A nanobody against the response regulator MprA, mutation by mutation

The nanobody covers a surface of MprA, a response regulator from Burkholderiaceae, where strands and short loops lie between helices. This surface mixes nonpolar side chains, charged groups and stretches of accessible backbone.

The target sequence, which may be a single domain of the protein, is: MHQPLRILVVDDHELGAQAVALAMTFAGYEAQFAFSGEDALRRLASWTPDIAILDVNMPPPNGFQLAATLRGRRDTEGIYLIAHTSMEESEVQNQGVQAGFDAFCRKGAGADPLMAIISDVQAPN

The starting nanobody is: QLQLVESGGGLVQAGGSMRLSCAASRNIIFIPVGWHRQAPGKQRELVAKILVERTNYADSVKGRFTISRDNTKNTVYLQMNSLKVEDTAVYYCAATDFNAGATYWGQGTQVTVSS

A model of the two together, with the target as the first chain:
Amino acid sequence: MHQPLRILVVDDHELGAQAVALAMTFAGYEAQFAFSGEDALRRLASWTPDIAILDVNMPPPNGFQLAATLRGRRDTEGIYLIAHTSMEESEVQNQGVQAGFDAFCRKGAGADPLMAIISDVQAPN
Amino acid sequence: QLQLVESGGGLVQAGGSMRLSCAASRNIIFIPVGWHRQAPGKQRELVAKILVERTNYADSVKGRFTISRDNTKNTVYLQMNSLKVEDTAVYYCAATDFNAGATYWGQGTQVTVSS
């Protein structure tokens, strides 16, 4: 069975969220976007991603709060969570692990680092 | 720049156990780390990988090998149990920093399993 991975992009920077989702769609993934934590939770009611790319710097619920919420729900606890932020990795390490993120990606280098992380999820080798 | 140093290899009897260590020069919590091995005349193959708390194993080592991490020491371990002669190889640890677009390799440590 060769179903495309489902990817949700959550970022209150609307053009940024749309651009990332478009890049994912062009790469062959099934992508959706949301512009807030509340909007993301509404979409999850009817569509469960395999991977969620969360901006951490958003109005509440921010990316850390959203990640923790998803980990606390049986239907979403298994989503692969990527923190996507302009902050330095050292600034987010402890909060990111505590919130339940699986990966960290710095903003600013286009979609290539995200693509590499997602490819690594698909192919353990 | 990330430096990796493997240790713990050596000679062991078939059925025995051995623990490899991979010490990193900085924090690696969000950096996937894998153990690879290369037997004589064979291509290098991924054996086990860890990222945060997610682990993956090659089918040939499932149930016998365990990868783990101690973030206070920036060290990744490979516990190898029920060793077979077929496990004889040079074992390398590798860390892939997707944000830098680079993979860093250790120098390798020899594991020899005698019958």

Nothing here is measured: the structures are predicted, and every effect on binding comes from computed scoring of the interface. Residues are numbered sequentially along each chain, without an antibody numbering scheme. Every mutation is in the binder, and each variant is made from and compared with the current lead, the best design so far.

The first variant carries K49->N in CDR2. The lysine forms a salt bridge with target D120, and it both touches target P124 and hydrogen-bonds to its backbone. The variant ranks far worse, and the starting design stays the lead. No reliable bound pose emerges, so the new contacts are unknown. Asparagine is short and neutral, and probably cannot stand in for a charge that reaches the aspartate.

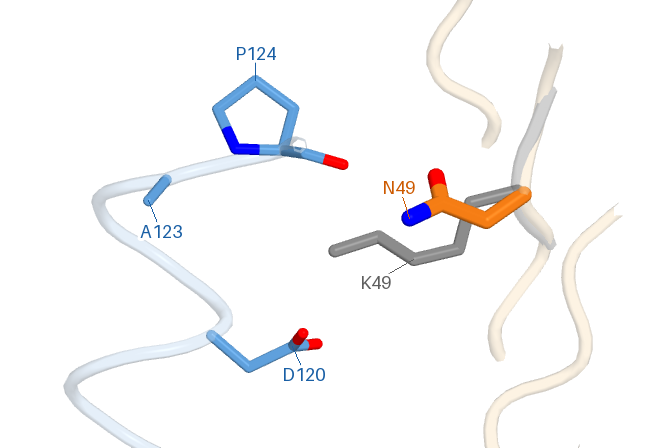
K49->N, laid onto the earlier design's pose, with the old side chain in gray, the new one in orange, and target D120, A123 and P124 in blue. Only one of the repeated predictions is pictured each time, with dashes for its possible hydrogen bonds; the text goes by what most predictions agree on, which may be fewer bonds.

E53->R reverses the charge of a CDR2 residue that has no steady contact with the target. The modelled interface improves, and this variant becomes the current lead. The arginine rests against target D102, although it also comes near the positive target R71. Trading a negative charge for a positive one beside the aspartate plausibly outweighs that repulsion.

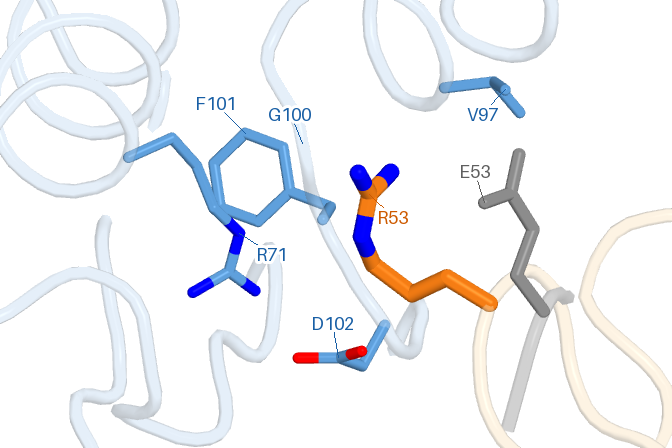
E53->R with target R71, F101 and D102.

With R53 carried forward, I29->L changes a CDR1 residue that lies against Q93 and V97 on a target helix. The ranking is about the same, and the lead keeps isoleucine. Leucine touches the same residues, while binder F30 loses contact with target E89. The exact branching at position 29 seems to matter little.

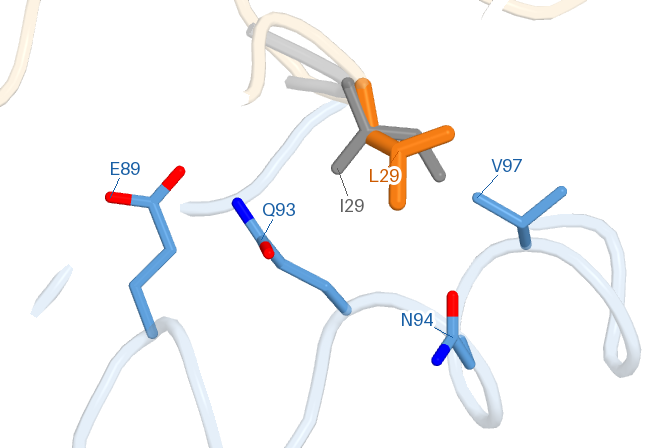
I29->L with target Q93, N94 and V97.

V33->M lengthens a CDR1 side chain that makes no consistent target contact. The calculation disfavors it, so valine stays. Methionine finds no steady partner either, and binder N27 stops packing against target Q93. The contacts offer little explanation, though the larger residue might shift the loop.

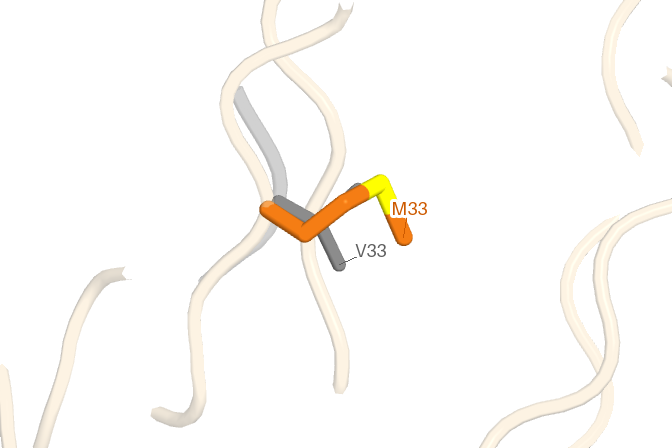
V33->M, with no target residue close enough to be drawn.

F30->R replaces a CDR1 ring that sits among target E89, Q93, G96 and the stretch from F101 to F104. Predicted affinity is far lower, and the mutation is dropped. The prediction cannot place this variant on the target with confidence. A likely reason is that a charged group would have to shed water to enter a partly nonpolar site between helix and strand.

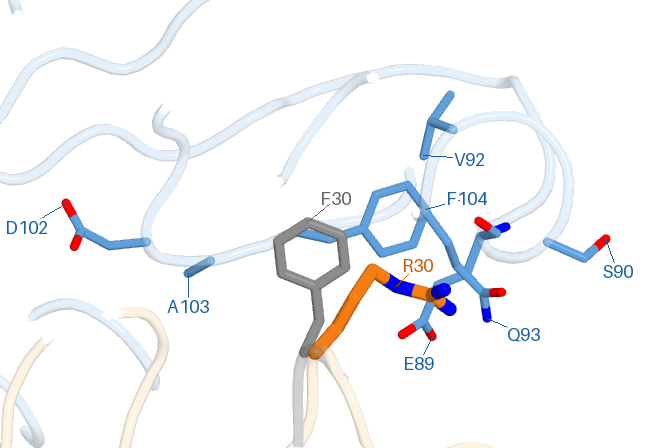
F30->R, laid onto the earlier design's pose, with target E89, Q93, A103 and F104.

L51->I alters a CDR2 leucine that, in the current lead, touches target Y80 and D102. The calculation has no real preference, and leucine is retained. Isoleucine only grazes those residues and target D120, which suggests that close packing here contributes little.

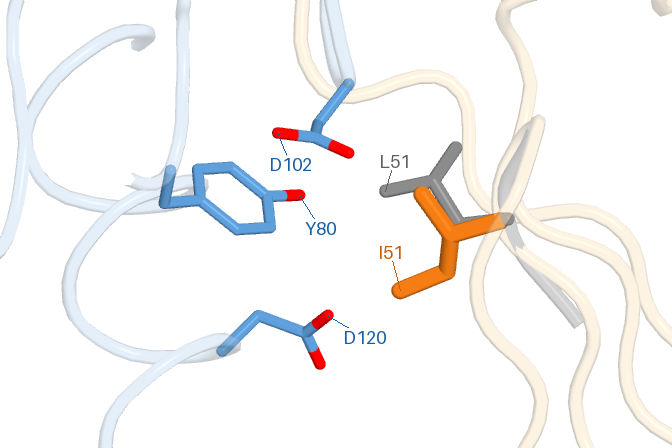
L51->I with target Y80, D102 and D120.

R53->T exchanges the arginine that lies against target D102 and near target R71. The variant is inferior by the score, so R53 remains. Threonine makes no lasting target contact, and binder L51 also loses its contact with target D102. The earlier gain therefore seems to involve the arginine's own reach or charge, beyond simply removing glutamate.

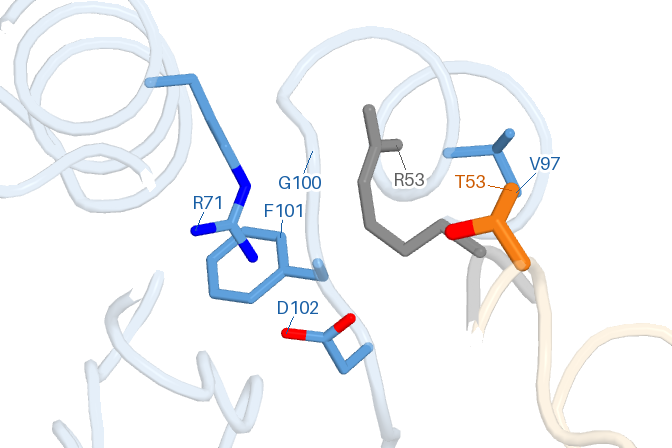
R53->T with target R71, F101 and D102.

I29->N puts a polar amide where isoleucine meets target Q93 and V97. It ranks about level with the lead and is not adopted. Asparagine still touches V97 and hydrogen-bonds to target N94, while binder L51 loses contact with target D102. The new bond may make up for lost packing on this partly polar helix face.

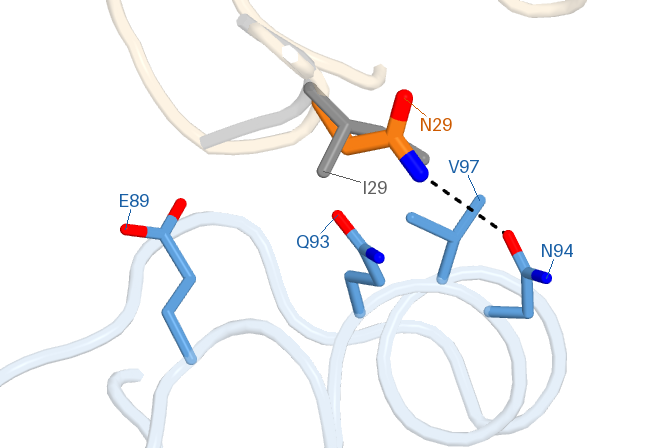
I29->N with target Q93, N94 and V97.

In CDR3, F98->P replaces a ring that lies across A116, I117 and D120 on another target helix. The modelled interface deteriorates, and phenylalanine stays. Proline reaches only I117. Reduced coverage of the helix is a likely cause, and proline's constraint on the backbone may add to it.

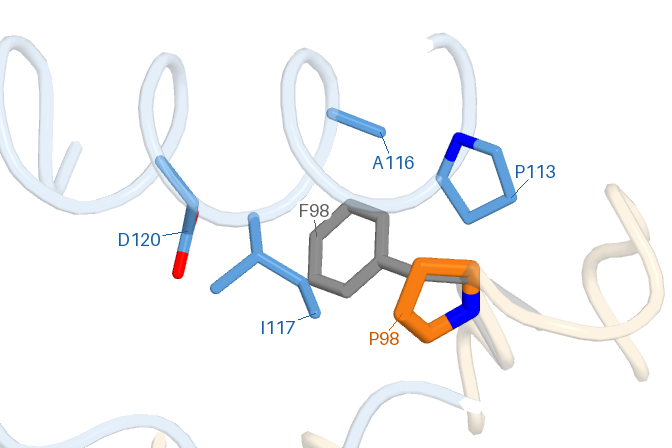
F98->P with target A116, I117 and D120.

N27->T changes a CDR1 asparagine that touches target Q93 and hydrogen-bonds to it. Predicted affinity is essentially unchanged, and the lead stands. Threonine also bonds to Q93, although binder I29 loses contact with target V97. A hydroxyl can apparently serve the glutamine about as well as an amide.

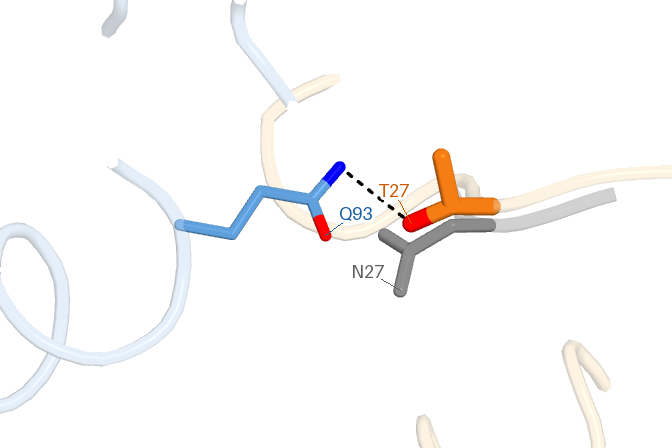
N27->T with target Q93.

F30->I puts a branched aliphatic residue in place of the ring that contacts target E89, Q93, G96 and F101 through F104. The variant ranks about the same and is not carried forward. Isoleucine keeps E89, Q93 and F104. Elsewhere, binder N27 lets go of target Q93 and binder L51 of target D102, while binder R53 gains a hydrogen bond to the backbone of target G100. That bond may offset some of the losses.

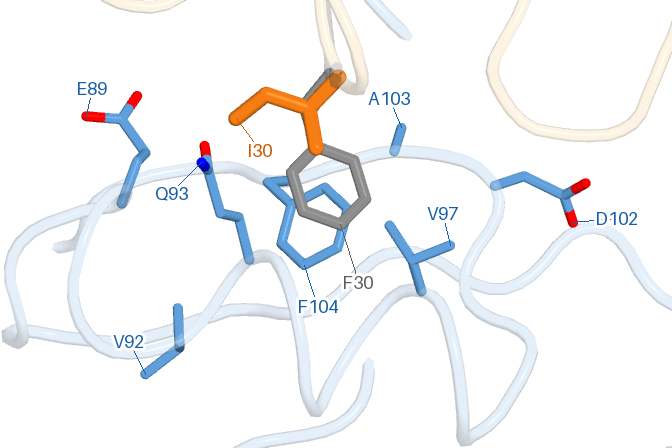
F30->I with target E89, Q93 and F104.

N99->W replaces a CDR3 asparagine that hydrogen-bonds to the backbone of target F104 and R106 and rests against F104. The calculation strongly disfavors the variant, and N99 is kept. Tryptophan lies against target R106, A109 and P113, but the backbone bonds are gone. Added bulk seems a poor substitute for a small amide that fits the polar groups of the strand.

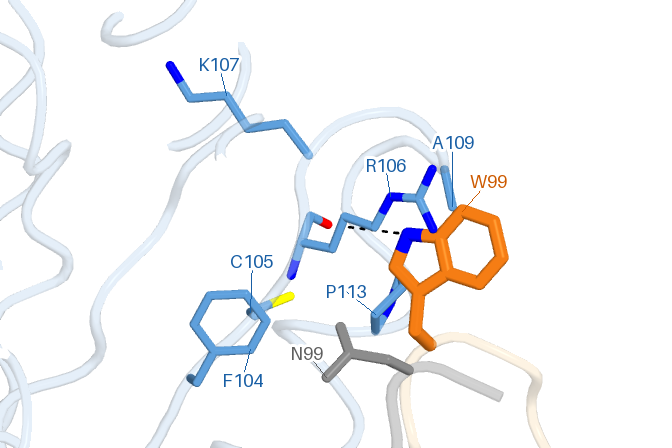
N99->W with target F104, R106, A109 and P113.

F30->L again changes the ring lodged among target E89, Q93, G96 and F101 through F104. This variant ranks worse, leaving the lead as it is. Leucine keeps the same partners as isoleucine did, with the same losses at binder N27 and L51, but R53 gains no backbone bond. That difference or side-chain shape could separate the two isomers, though the contacts do not settle it.

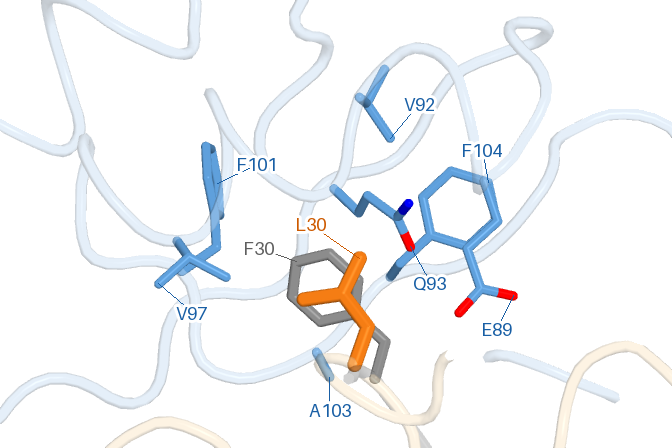
F30->L with target E89, Q93 and F104.

A102->V enlarges an alanine in the binder's CDR3 that has no stable target contact. The modelled interface is neither better nor worse to any real degree, so alanine stays. Valine does not engage the target either, which may be why it is tolerated, even though binder I29 loses contact with target Q93.

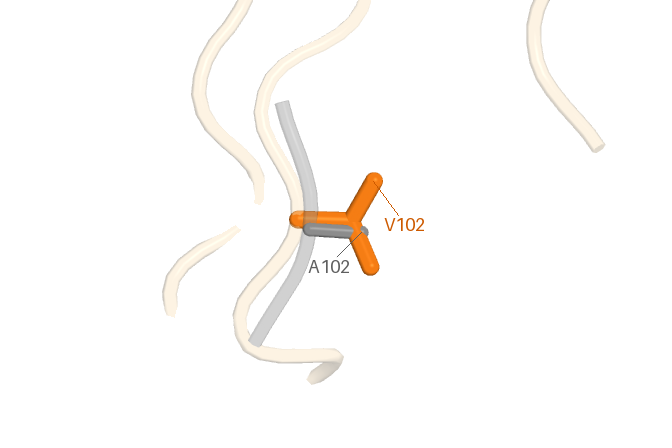
A102->V, with no target residue near enough to be drawn.

K49->M swaps the lysine that forms a salt bridge with target D120 for an uncharged chain of similar shape. Predicted affinity is much lower, and lysine is retained. As with asparagine, there is no dependable pose from which to read contacts. Since both a short polar residue and a long nonpolar one fare badly, the positive charge is probably what matters.

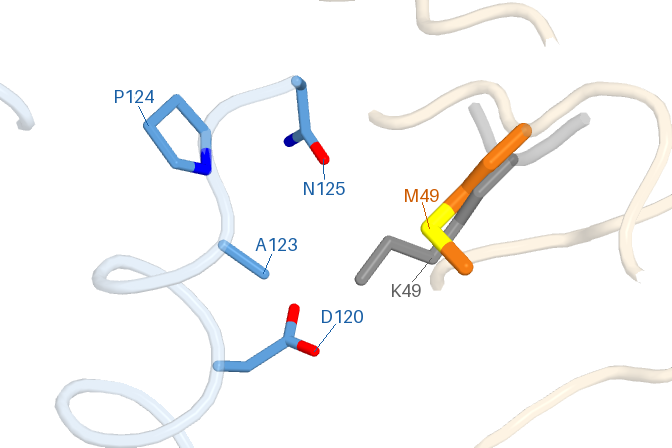
K49->M with target D120, A123, P124 and N125.

F98->V shrinks the side chain that covers target A116, I117 and D120. The variant is inferior by the score and is set aside. Valine keeps A116 and I117 but misses D120, and binder F30 loses contact with target E89. Valine lacks proline's backbone ring, so the two results together point to lost coverage of the helix as the shared problem.

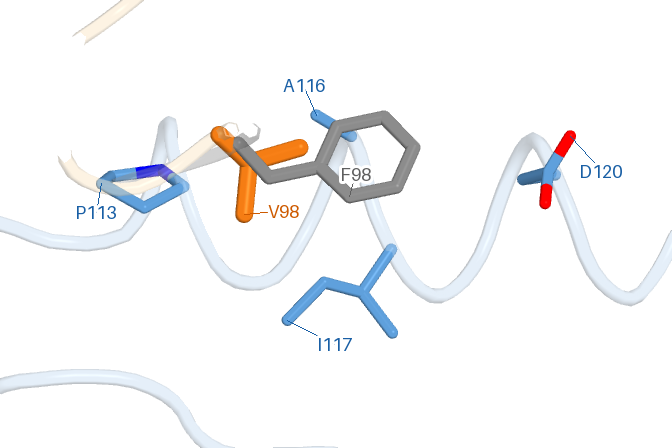
F98->V with target A116, I117 and D120.

L51->F brings an aromatic ring to the position that touches target Y80 and D102. The calculation disfavors it, and leucine stays. Phenylalanine contacts target A103 instead, and binder F30 loses its contact with target D102. Because isoleucine is tolerated with very little contact, the penalty more likely comes from the ring's bulk than from lost leucine packing.

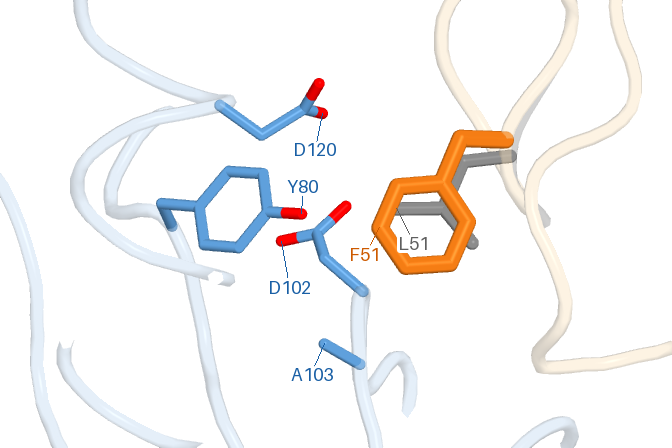
L51->F with target Y80, D102 and A103.

P32->R replaces a CDR1 proline that has no steady contact with the target. The variant ranks far better and becomes the current lead. Arginine lies against target D120 and forms a salt bridge with it, while binder K49 now also presses against D120 and hydrogen-bonds to its backbone. Some packing is lost, between binder N27, I29 and F30 and target Q93, V97 and G96 respectively. Fuller engagement of the aspartate probably outweighs this, and removing proline may also let the loop adjust.

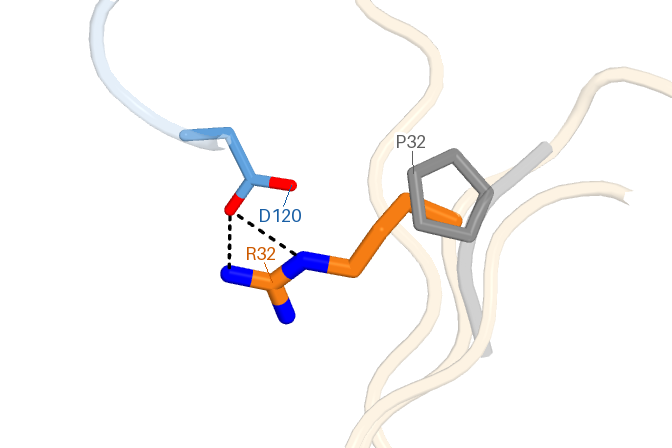
P32->R with target D120.

On the lead carrying R32 and R53, N27->D gives a negative charge to the residue that hydrogen-bonds to target Q93. The ranking hardly moves, and asparagine is kept. Aspartate preserves the bond but sits near the like-charged target E89. As with threonine, the position appears to accept another small polar group.

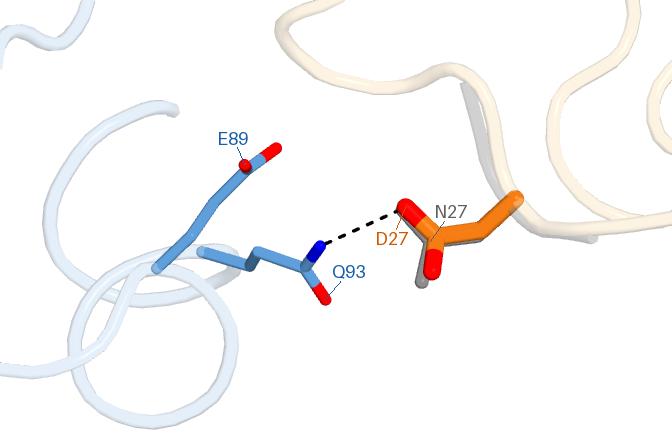
N27->D with target E89 and Q93.

The best design overall carries P32->R and E53->R. It ranks far better than the start, and its interface is predicted with confidence.

Its sequence is: QLQLVESGGGLVQAGGSMRLSCAASRNIIFIRVGWHRQAPGKQRELVAKILVRRTNYADSVKGRFTISRDNTKNTVYLQMNSLKVEDTAVYYCAATDFNAGATYWGQGTQVTVSS

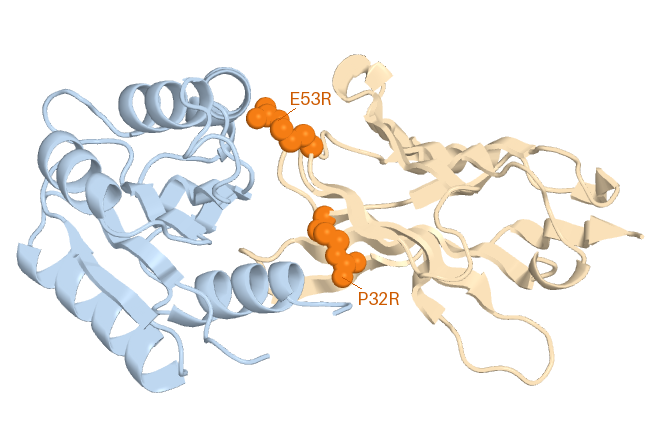
The whole final complex, with the target in pale blue, the binder in pale orange, and the changed side chains R32 and R53 as orange spheres.

Against this target, the predictions favor long, positive side chains around D120, supplied by binder K49 and R32. They also favor arginine at binder position 53, near the loop bearing target D102, although its direct contact with that aspartate is absent from the final model. There, binder V52 touches D102, and binder R54 forms a salt bridge with it, lies against target Y80 and bonds to the backbone of target G78 and I79. No variant tests V52 or R54, so their importance is only inferred.

The rest of the modelled interface relies on a small amide at binder position 99 to bond with the strand backbone at target F104 and R106, a broad ring at 98 to cover target A116 and I117, and a suitably shaped nonpolar residue at 30, where phenylalanine and isoleucine rank alike and leucine ranks lower. Binder positions 27, 29 and 102 tolerate the substitutions tried without gaining from them. The predictions argue most strongly against neutralizing K49, putting arginine at 30 or putting tryptophan at 99, and they also disfavor shrinking F98 or R53 and enlarging V33 or L51.